Fitting a minibinder to an MmcQ/YjbR family protein

How can a small protein cover exposed aromatic rings while also satisfying the charged and polar groups around them? That is the problem posed by this site on an MmcQ/YjbR family DNA-binding protein from Holdemanella. All structures and rankings here are computed, and none has been tested by experiment.

Target sequence: MFFASDQANRIANLIYERYGVKPDFPWKDDNGVFRHLDNNKWFSLIMYVSLDALLKNGDSHMLNIMNVKIDISKRDELYEIKGIYPAFHMNHKTWISVVLDDTICDYKIIELIQSSFDLTK

Starting 75-residue binder: MKYYGLTEEQKKEVKELLEKLKKEGVLPSDVSDISFVFILGNEVVIVDDDANEFKIDKNSSEDAQKLFDLIEKLQ

The two are predicted to dock like this:
């Protein structure tokens, strides 16, 4: 168990089952990076942030989010989904943030991860 | 974890220093746009648009030191 939320830990387990990848924690905290084993390129990042930091809405609730790389042609469509937002502290052009609070089901999140994995190969 | 969100002005300063570092050979010339930038220890870590990670030791040159100091101030 690496993360605060149940969904984040389920996703980390599914990433391991699918790709053989465990997260590393370069900041020595609970924010984890998922990398391709062969070239160390980043395909996902799970962080622990406040909702206010993500949305600027004054809500101090803490949650896990996941950043993944996306096909830019899909970005506007993805932003229509509740729980998907411009990437926290990363380039908004080609990355998104996904809340890991069960707003979006695990299988949809894995589809987003697979797309990021393919885009960052 | 330290996050470095950059304003457009700060992005310009960072890009100028990165171009100097490319010319000095400290950074590969094919590094693309920055997706993420942060500090670990004595290094600036850059993740570019191709998701490649690059590490720049602050002691590599005067421009590397300037970049490190700039990113450190932005937290």
């Amino acid at each position: 168990m690496f993360f605060a939320s149940d969904q984040a830990n389920r996703i980390a387990n599914l990433i391991y089952e699918r790709y053989g990848v465990k997260p590393d924690f370069p900041w020595k905290d609970d924010n984890g990076v998922f990398r391709h084993l062969d070239n160390n390129k980043w395909f996902s990042l799970i962080m622990y942030v406040s909702l206010d930091a993500l949305l600027k809405n004054g809500d101090s609730h803490m949650l896990n989010i996941m950043n993944v790389k996306i096909d830019i042609s899909k970005r506007d469509e993805l932003y229509e989904i509740k729980g998907i937002y411009p990437a926290f502290h990363m380039n908004h052009k080609t990355w998104i943030s996904v809340v890991l609070d069960d707003t979006i089901c695990d299988y949809k999140i894995i589809e987003l991860i697979q797309s990021s994995f393919d885009l960052t190969k | 974890m330290k996050y470095y969100g950059l304003t457009e002005e700060q992005k310009k300063e960072v890009k100028e220093l990165l171009e100097k570092l490319k010319k000095e050979g400290v950074l590969p010339s094919d590094v693309s746009d920055i997706s993420f930038v942060f500090i670990l220890g004595n290094e600036v870590v850059i993740v570019d648009d191709d998701a490649n990670e690059f590490k720049i030791d602050k002691n590599s040159s005067e421009d590397a030191q300037k970049l490190f100091d700039l990113i450190e101030k932005l937290q």

Each trial makes substitutions in the running best, initially the starting binder, and is compared with it.

Problem 1. Leucine goes in place of Met1, phenylalanine in place of Tyr3 and glutamate in place of Asp50, all in binder loops. On the target, Met1 touches Trp27, Asn31 and Met47 and has a backbone hydrogen bond to Asp29. Tyr3 touches Met47, Phe88 and His89, and Asp50 has a backbone hydrogen bond to Lys41. How does the variant fare?

Solution. It is inferior by the score and is dropped. Leu1 keeps only the target's Trp27, Phe3 trades Phe88 for Trp27, and Glu50 keeps its bond. Lost contacts at position 1 may be responsible, but no substitution is isolated.

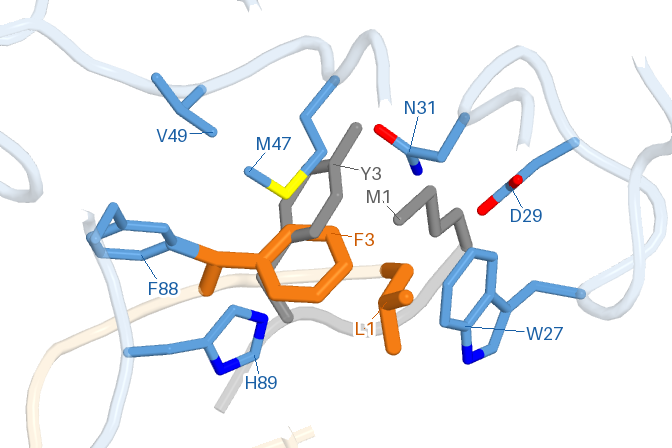
Leucine in place of Met1 and phenylalanine in place of Tyr3 near target Trp27, Met47 and His89, with the old binder overlaid on the new pose (old side chains gray, new orange, target blue). In every panel, a dashed line is a polar contact in that particular model; the text counts only contacts that most of the models share.

Problem 2. The binder's loop residue Gly5 grazes target His89. What does aspartate do in its place?

Solution. The score is essentially unchanged, so glycine stays. Asp5 finds no lasting partner on the target.

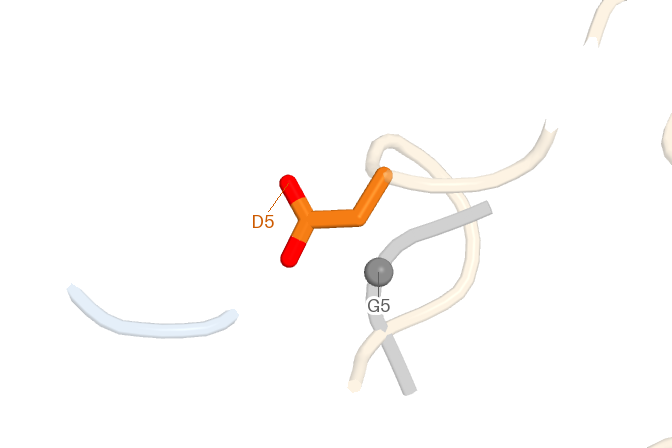
Aspartate in place of Gly5, with the old binder overlaid and no target residue near enough to draw.

Problem 3. The binder's loop residue Asp49 forms a salt bridge and a backbone hydrogen bond with target Lys69, and hydrogen-bonds to Thr94. What follows from asparagine in its place?

Solution. Asparagine is inferior by the score, and the binder has no reliable predicted position. The amide is similar in size but neutral, which suggests that the charge facing the lysine matters. Asp49 stays.

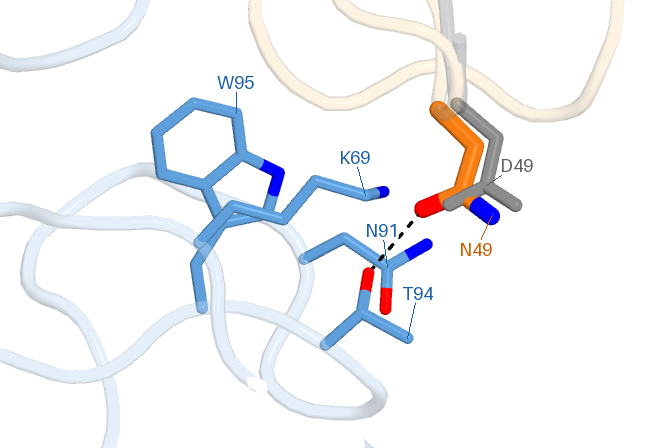
Asparagine in place of Asp49, with target Lys69, Thr94 and Trp95.

Problem 4. Val47, in the binder's second strand, rests against target Trp42. How does tryptophan in its place compare?

Solution. By the score it is far inferior, and the placement becomes uncertain. The large indole probably lacks room beside the target's ring, so valine remains.

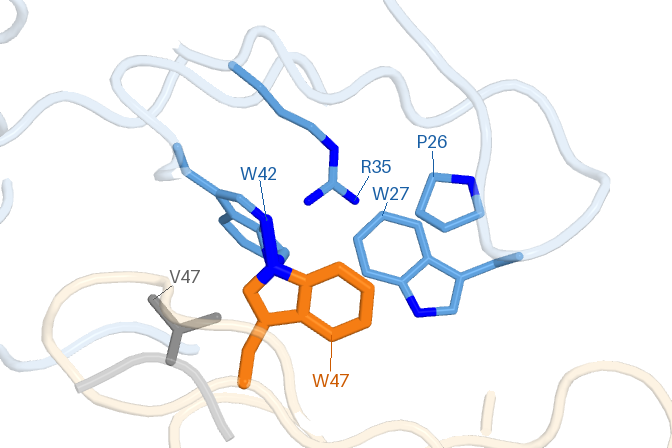
Tryptophan in place of Val47, with target Trp27, Arg35 and Trp42.

Problem 5. Glycine goes in place of Tyr4, a loop residue that brushes target His89, and leucine in place of Phe36, a first-strand residue lying against target Trp27, Trp42, His89 and Met90. What is the result?

Solution. The pair is superior by the score and becomes the running best. Leu36 keeps all those partners except Trp27, while Gly4 lightly skirts the target loop from His89 to His92. The binder's Tyr3 gains a backbone-to-backbone hydrogen bond with target His89 and packing on Asn91. Less bulk may let the backbones approach, though neither substitution can be credited alone.

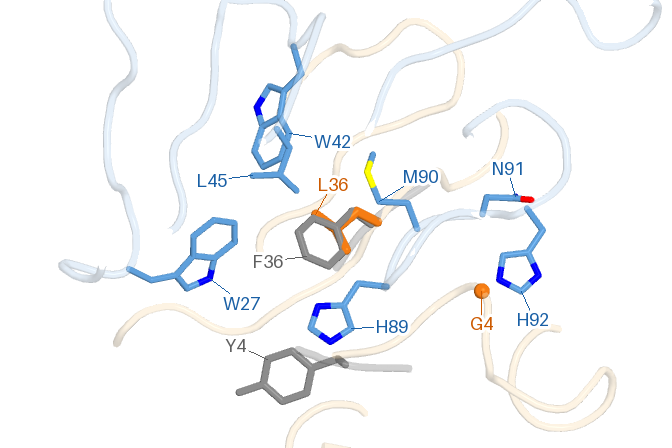
Glycine in place of Tyr4 and leucine in place of Phe36, with target Trp42, His89, Met90 and Asn91.

Problem 6. Glutamate goes in place of Gly4, alanine in place of Leu36 and isoleucine in place of Val47. Gly4 skirts the target's His89 loop, Leu36 touches Trp42, His89 and Met90, and Val47 touches Trp42. Where does this rank?

Solution. Far inferior by the score, it is discarded. On the target, Glu4 meets Asn91 and His92, Ala36 reaches only Met90, and Ile47 still touches Trp42. The binder's Tyr3 loses both new contacts, and its Ala51 leaves target Lys41. Thinner packing and a displaced loop are both plausible causes.

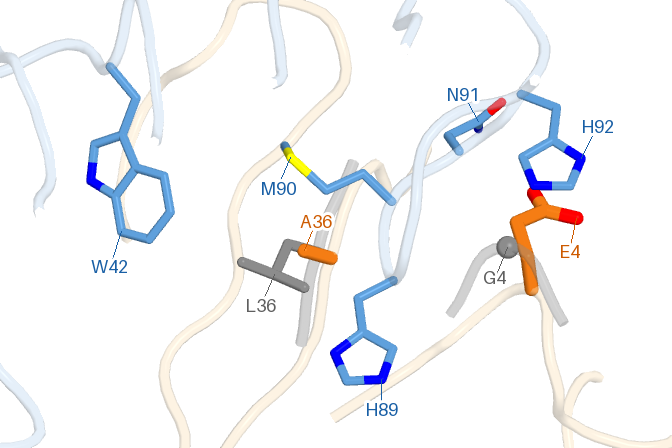
Glutamate in place of Gly4 and alanine in place of Leu36, with target Trp42, Met90, Asn91 and His92.

Problem 7. The binder's Tyr3 pairs its backbone with target His89 and leans on Asn91. What about tryptophan in its place?

Solution. The two are level by the score, and tyrosine stays. Trp3 makes the same contacts, so the larger ring seems to add little.

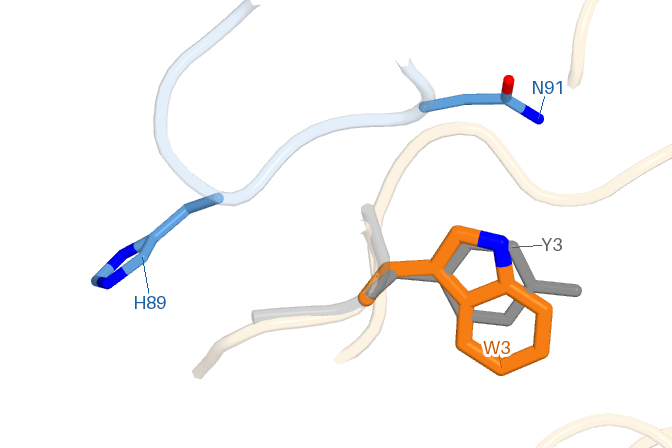
Tryptophan in place of Tyr3, with target His89 and Asn91.

Problem 8. Asp33, in a binder loop, only grazes target Asn91. What happens with tyrosine in its place?

Solution. The variant is far inferior by the score, has no dependable pose and is dropped. So faint a contact does not explain this. Target Lys93 lies nearby and may favor an acid.

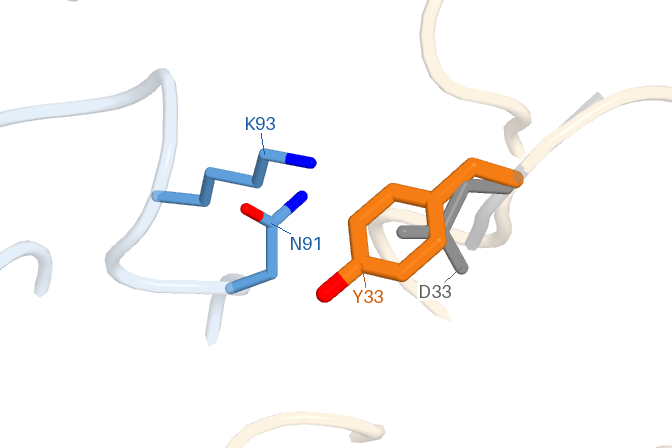
Tyrosine in place of Asp33, with target Asn91 and Lys93.

Problem 9. Glu53, in the binder's third strand, forms a salt bridge with target Arg35 and a hydrogen bond to Trp42. How does lysine do in its place?

Solution. Lysine is far inferior by the score, leaving the binding mode uncertain. A positive charge would be expected to repel the arginine, and Glu53 stays.

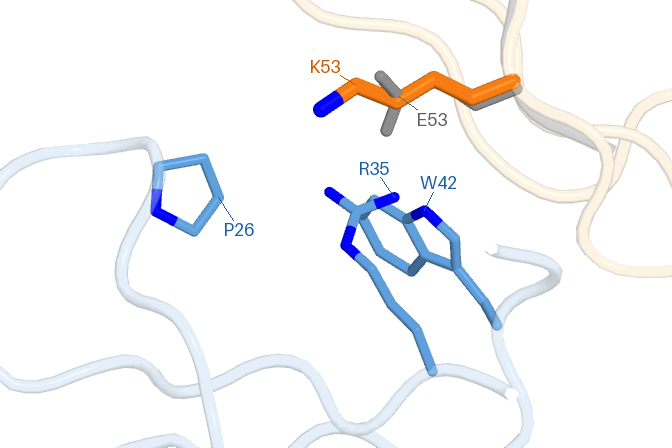
Lysine in place of Glu53, overlaid on the earlier pose, with target Arg35 and Trp42.

Problem 10. And what of leucine in place of Glu53, the partner of target Arg35 and Trp42?

Solution. This too is rejected as far inferior by the score, with no settled pose. Leucine is uncharged, so repulsion cannot account for both results. The likelier common cause is loss of the carboxylate.

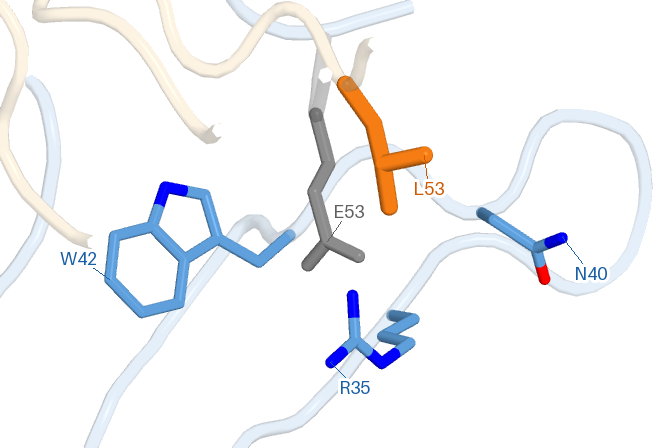
Leucine in place of Glu53, with target Arg35, Asn40 and Trp42.

Problem 11. Phenylalanine goes in place of Tyr3, which meets target His89 and Asn91, and isoleucine in place of Phe38, a first-strand residue touching target Trp27 and Trp42. How do they fare?

Solution. Together they are far inferior by the score, and neither is kept. No trustworthy pose emerges. Isoleucine may cover the two tryptophans less well than a flat ring, but Phe3 could share the blame.

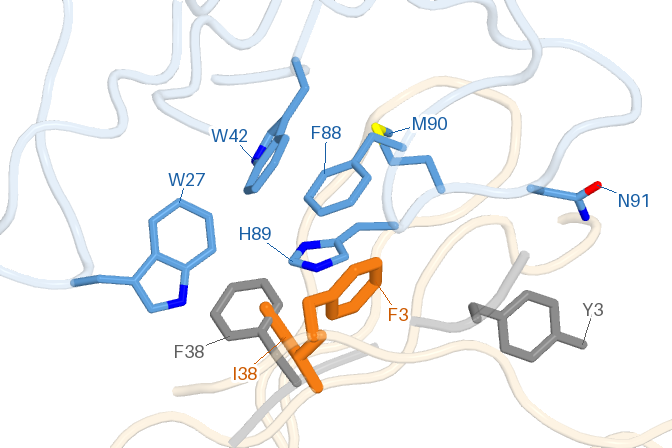
Phenylalanine in place of Tyr3 and isoleucine in place of Phe38, overlaid on the earlier pose, with target Trp27, Trp42 and His89.

Problem 12. The binder's loop residue Lys2 lies against target His89. What does alanine do in its place?

Solution. The score hardly moves, and lysine stays. Ala2 only brushes the histidine, suggesting that this packing contributes little.

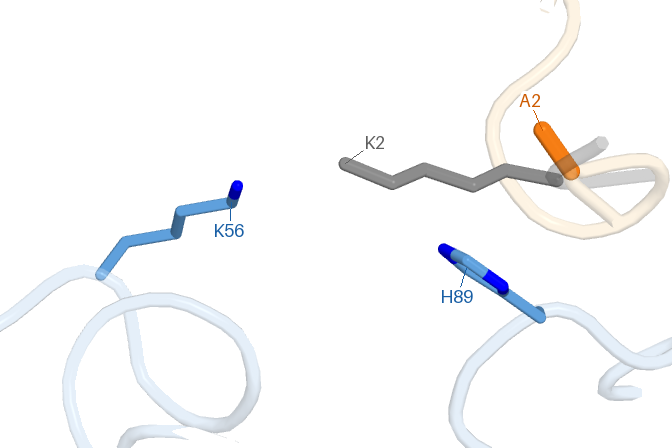
Alanine in place of Lys2, with target Lys56 and His89.

Problem 13. With Gly4 and Leu36 now present, the binder's Gly5 has no lasting target contact. How does aspartate in its place fare here?

Solution. This time it is superior by the score and is carried forward. Asp5 forms a salt bridge with target Lys56. The substitution made no difference earlier, so the intervening changes probably brought a partner within reach.

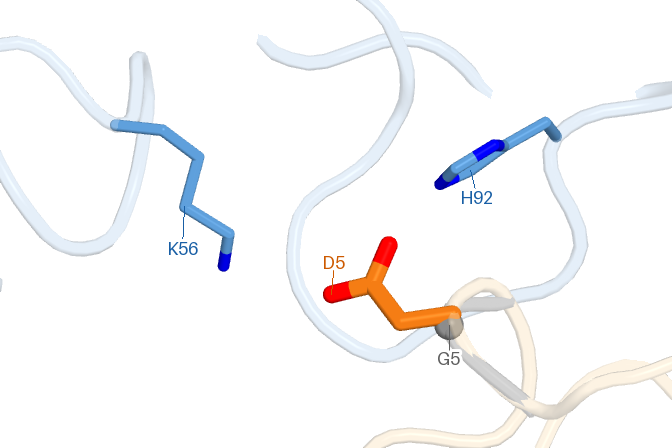
Aspartate in place of Gly5, with target Lys56 and His92.

Problem 14. The binder's Lys2 still rests on target His89. What comes of isoleucine in its place?

Solution. Isoleucine, superior by the score, joins the running best. It scarcely touches the histidine, but the binder's Met1 gains packing on target Trp27 and Met47. Since alanine gave no benefit in an earlier background, the branched side chain may help by positioning its neighbor.

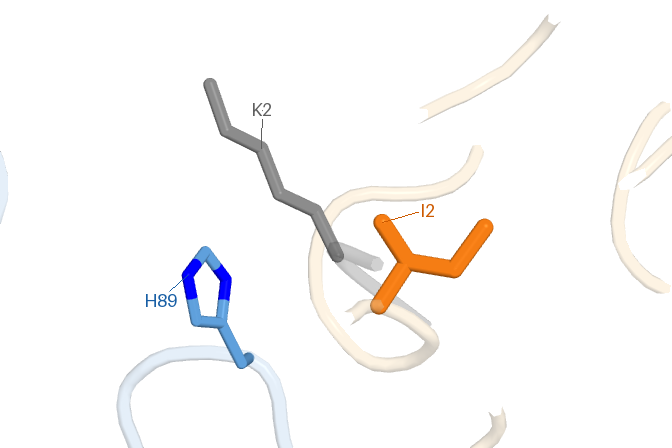
Isoleucine in place of Lys2, with target His89.

Problem 15. Tryptophan goes in place of Tyr3, alanine in place of Asp48 and serine in place of Asn52. Tyr3 meets target His89 and Asn91, second-strand Asp48 has no regular partner, and third-strand Asn52 touches target Lys41. What is the outcome?

Solution. The score rates this variant superior, and all three are kept. Trp3 and Ser52 preserve the old contacts, and Ala48 makes none. At target Lys41, the binder's Asp50 exchanges a backbone hydrogen bond for a salt bridge, while Ala51 loses contact. That bridge may explain the gain. Trp3 alone was neutral earlier, but the individual contributions here are unresolved.

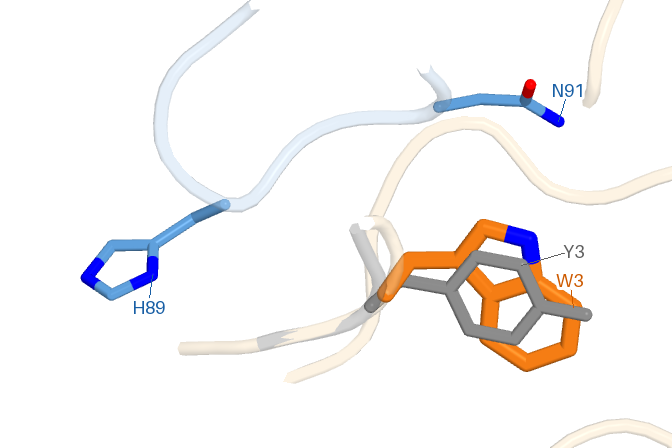
Tryptophan in place of Tyr3, with target His89 and Asn91.

Problem 16. The binder's Met1 now lies against target Trp27, Met47 and His89, with a backbone hydrogen bond to His89. How does glutamine in its place compare?

Solution. It is inferior by the score, so methionine stays. Gln1 loses target Met47 while keeping the rest. The binder's Asp5 also loses its hydrogen bond and packing with target His89, and Ser52 leaves Lys41. A polar amide probably suits this greasy patch less well than a thioether.

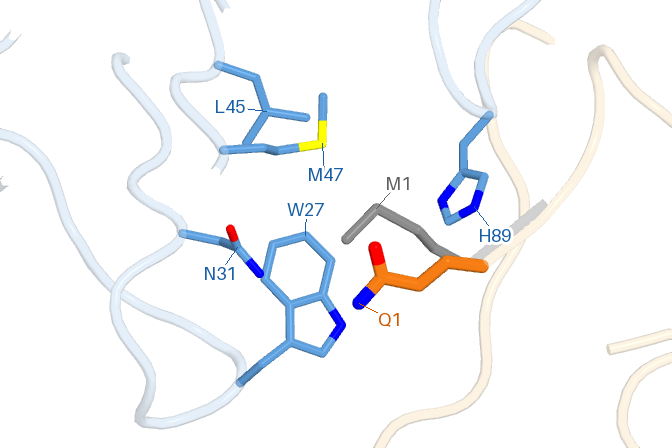
Glutamine in place of Met1, with target Trp27, Met47 and His89.

The overall best is the design from trial 15, far superior to the start by the score, with a confidently predicted interface. It carries Ile2, Trp3, Gly4, Asp5, Leu36, Ala48 and Ser52.

Final sequence: MIWGDLTEEQKKEVKELLEKLKKEGVLPSDVSDISLVFILGNEVVIVADDASEFKIDKNSSEDAQKLFDLIEKLQ

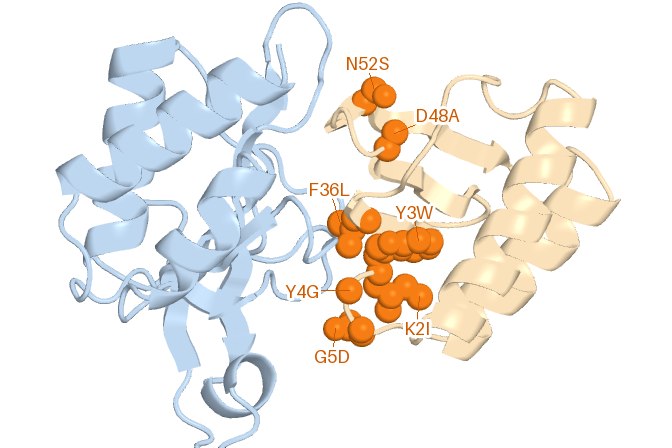
The final complex, target pale blue and binder pale orange, with side chains that differ from the start as orange spheres.

The predictions favor a nonpolar center on the binder, with Leu36, Phe38, Leu40 and a compact Val47 covering the target's Trp27 and Trp42, and Met1 reaching target Trp27 and Met47. Backbone hydrogen bonds align this surface, joining binder Trp3 and Gly4 to target His89, Ser35 to Asn91, and Ala51 to Trp42. Tyrosine or tryptophan serves at position 3, and isoleucine is favored at position 2.

Around that center, the predictions favor binder acids facing target bases: Glu53 with Arg35, Asp49 with Lys69, Asp50 with Lys41 and, in the final model, Asp33 with Lys93. Asp5 helps in the revised loop, although its final partner is target His89 rather than Lys56. The models argue against giving up the acids at binder positions 33, 49 and 53, a bulky ring at 47, or glutamine at 1. More tentatively, since these changes came only in combinations, they also disfavor alanine at 36 and isoleucine at 38.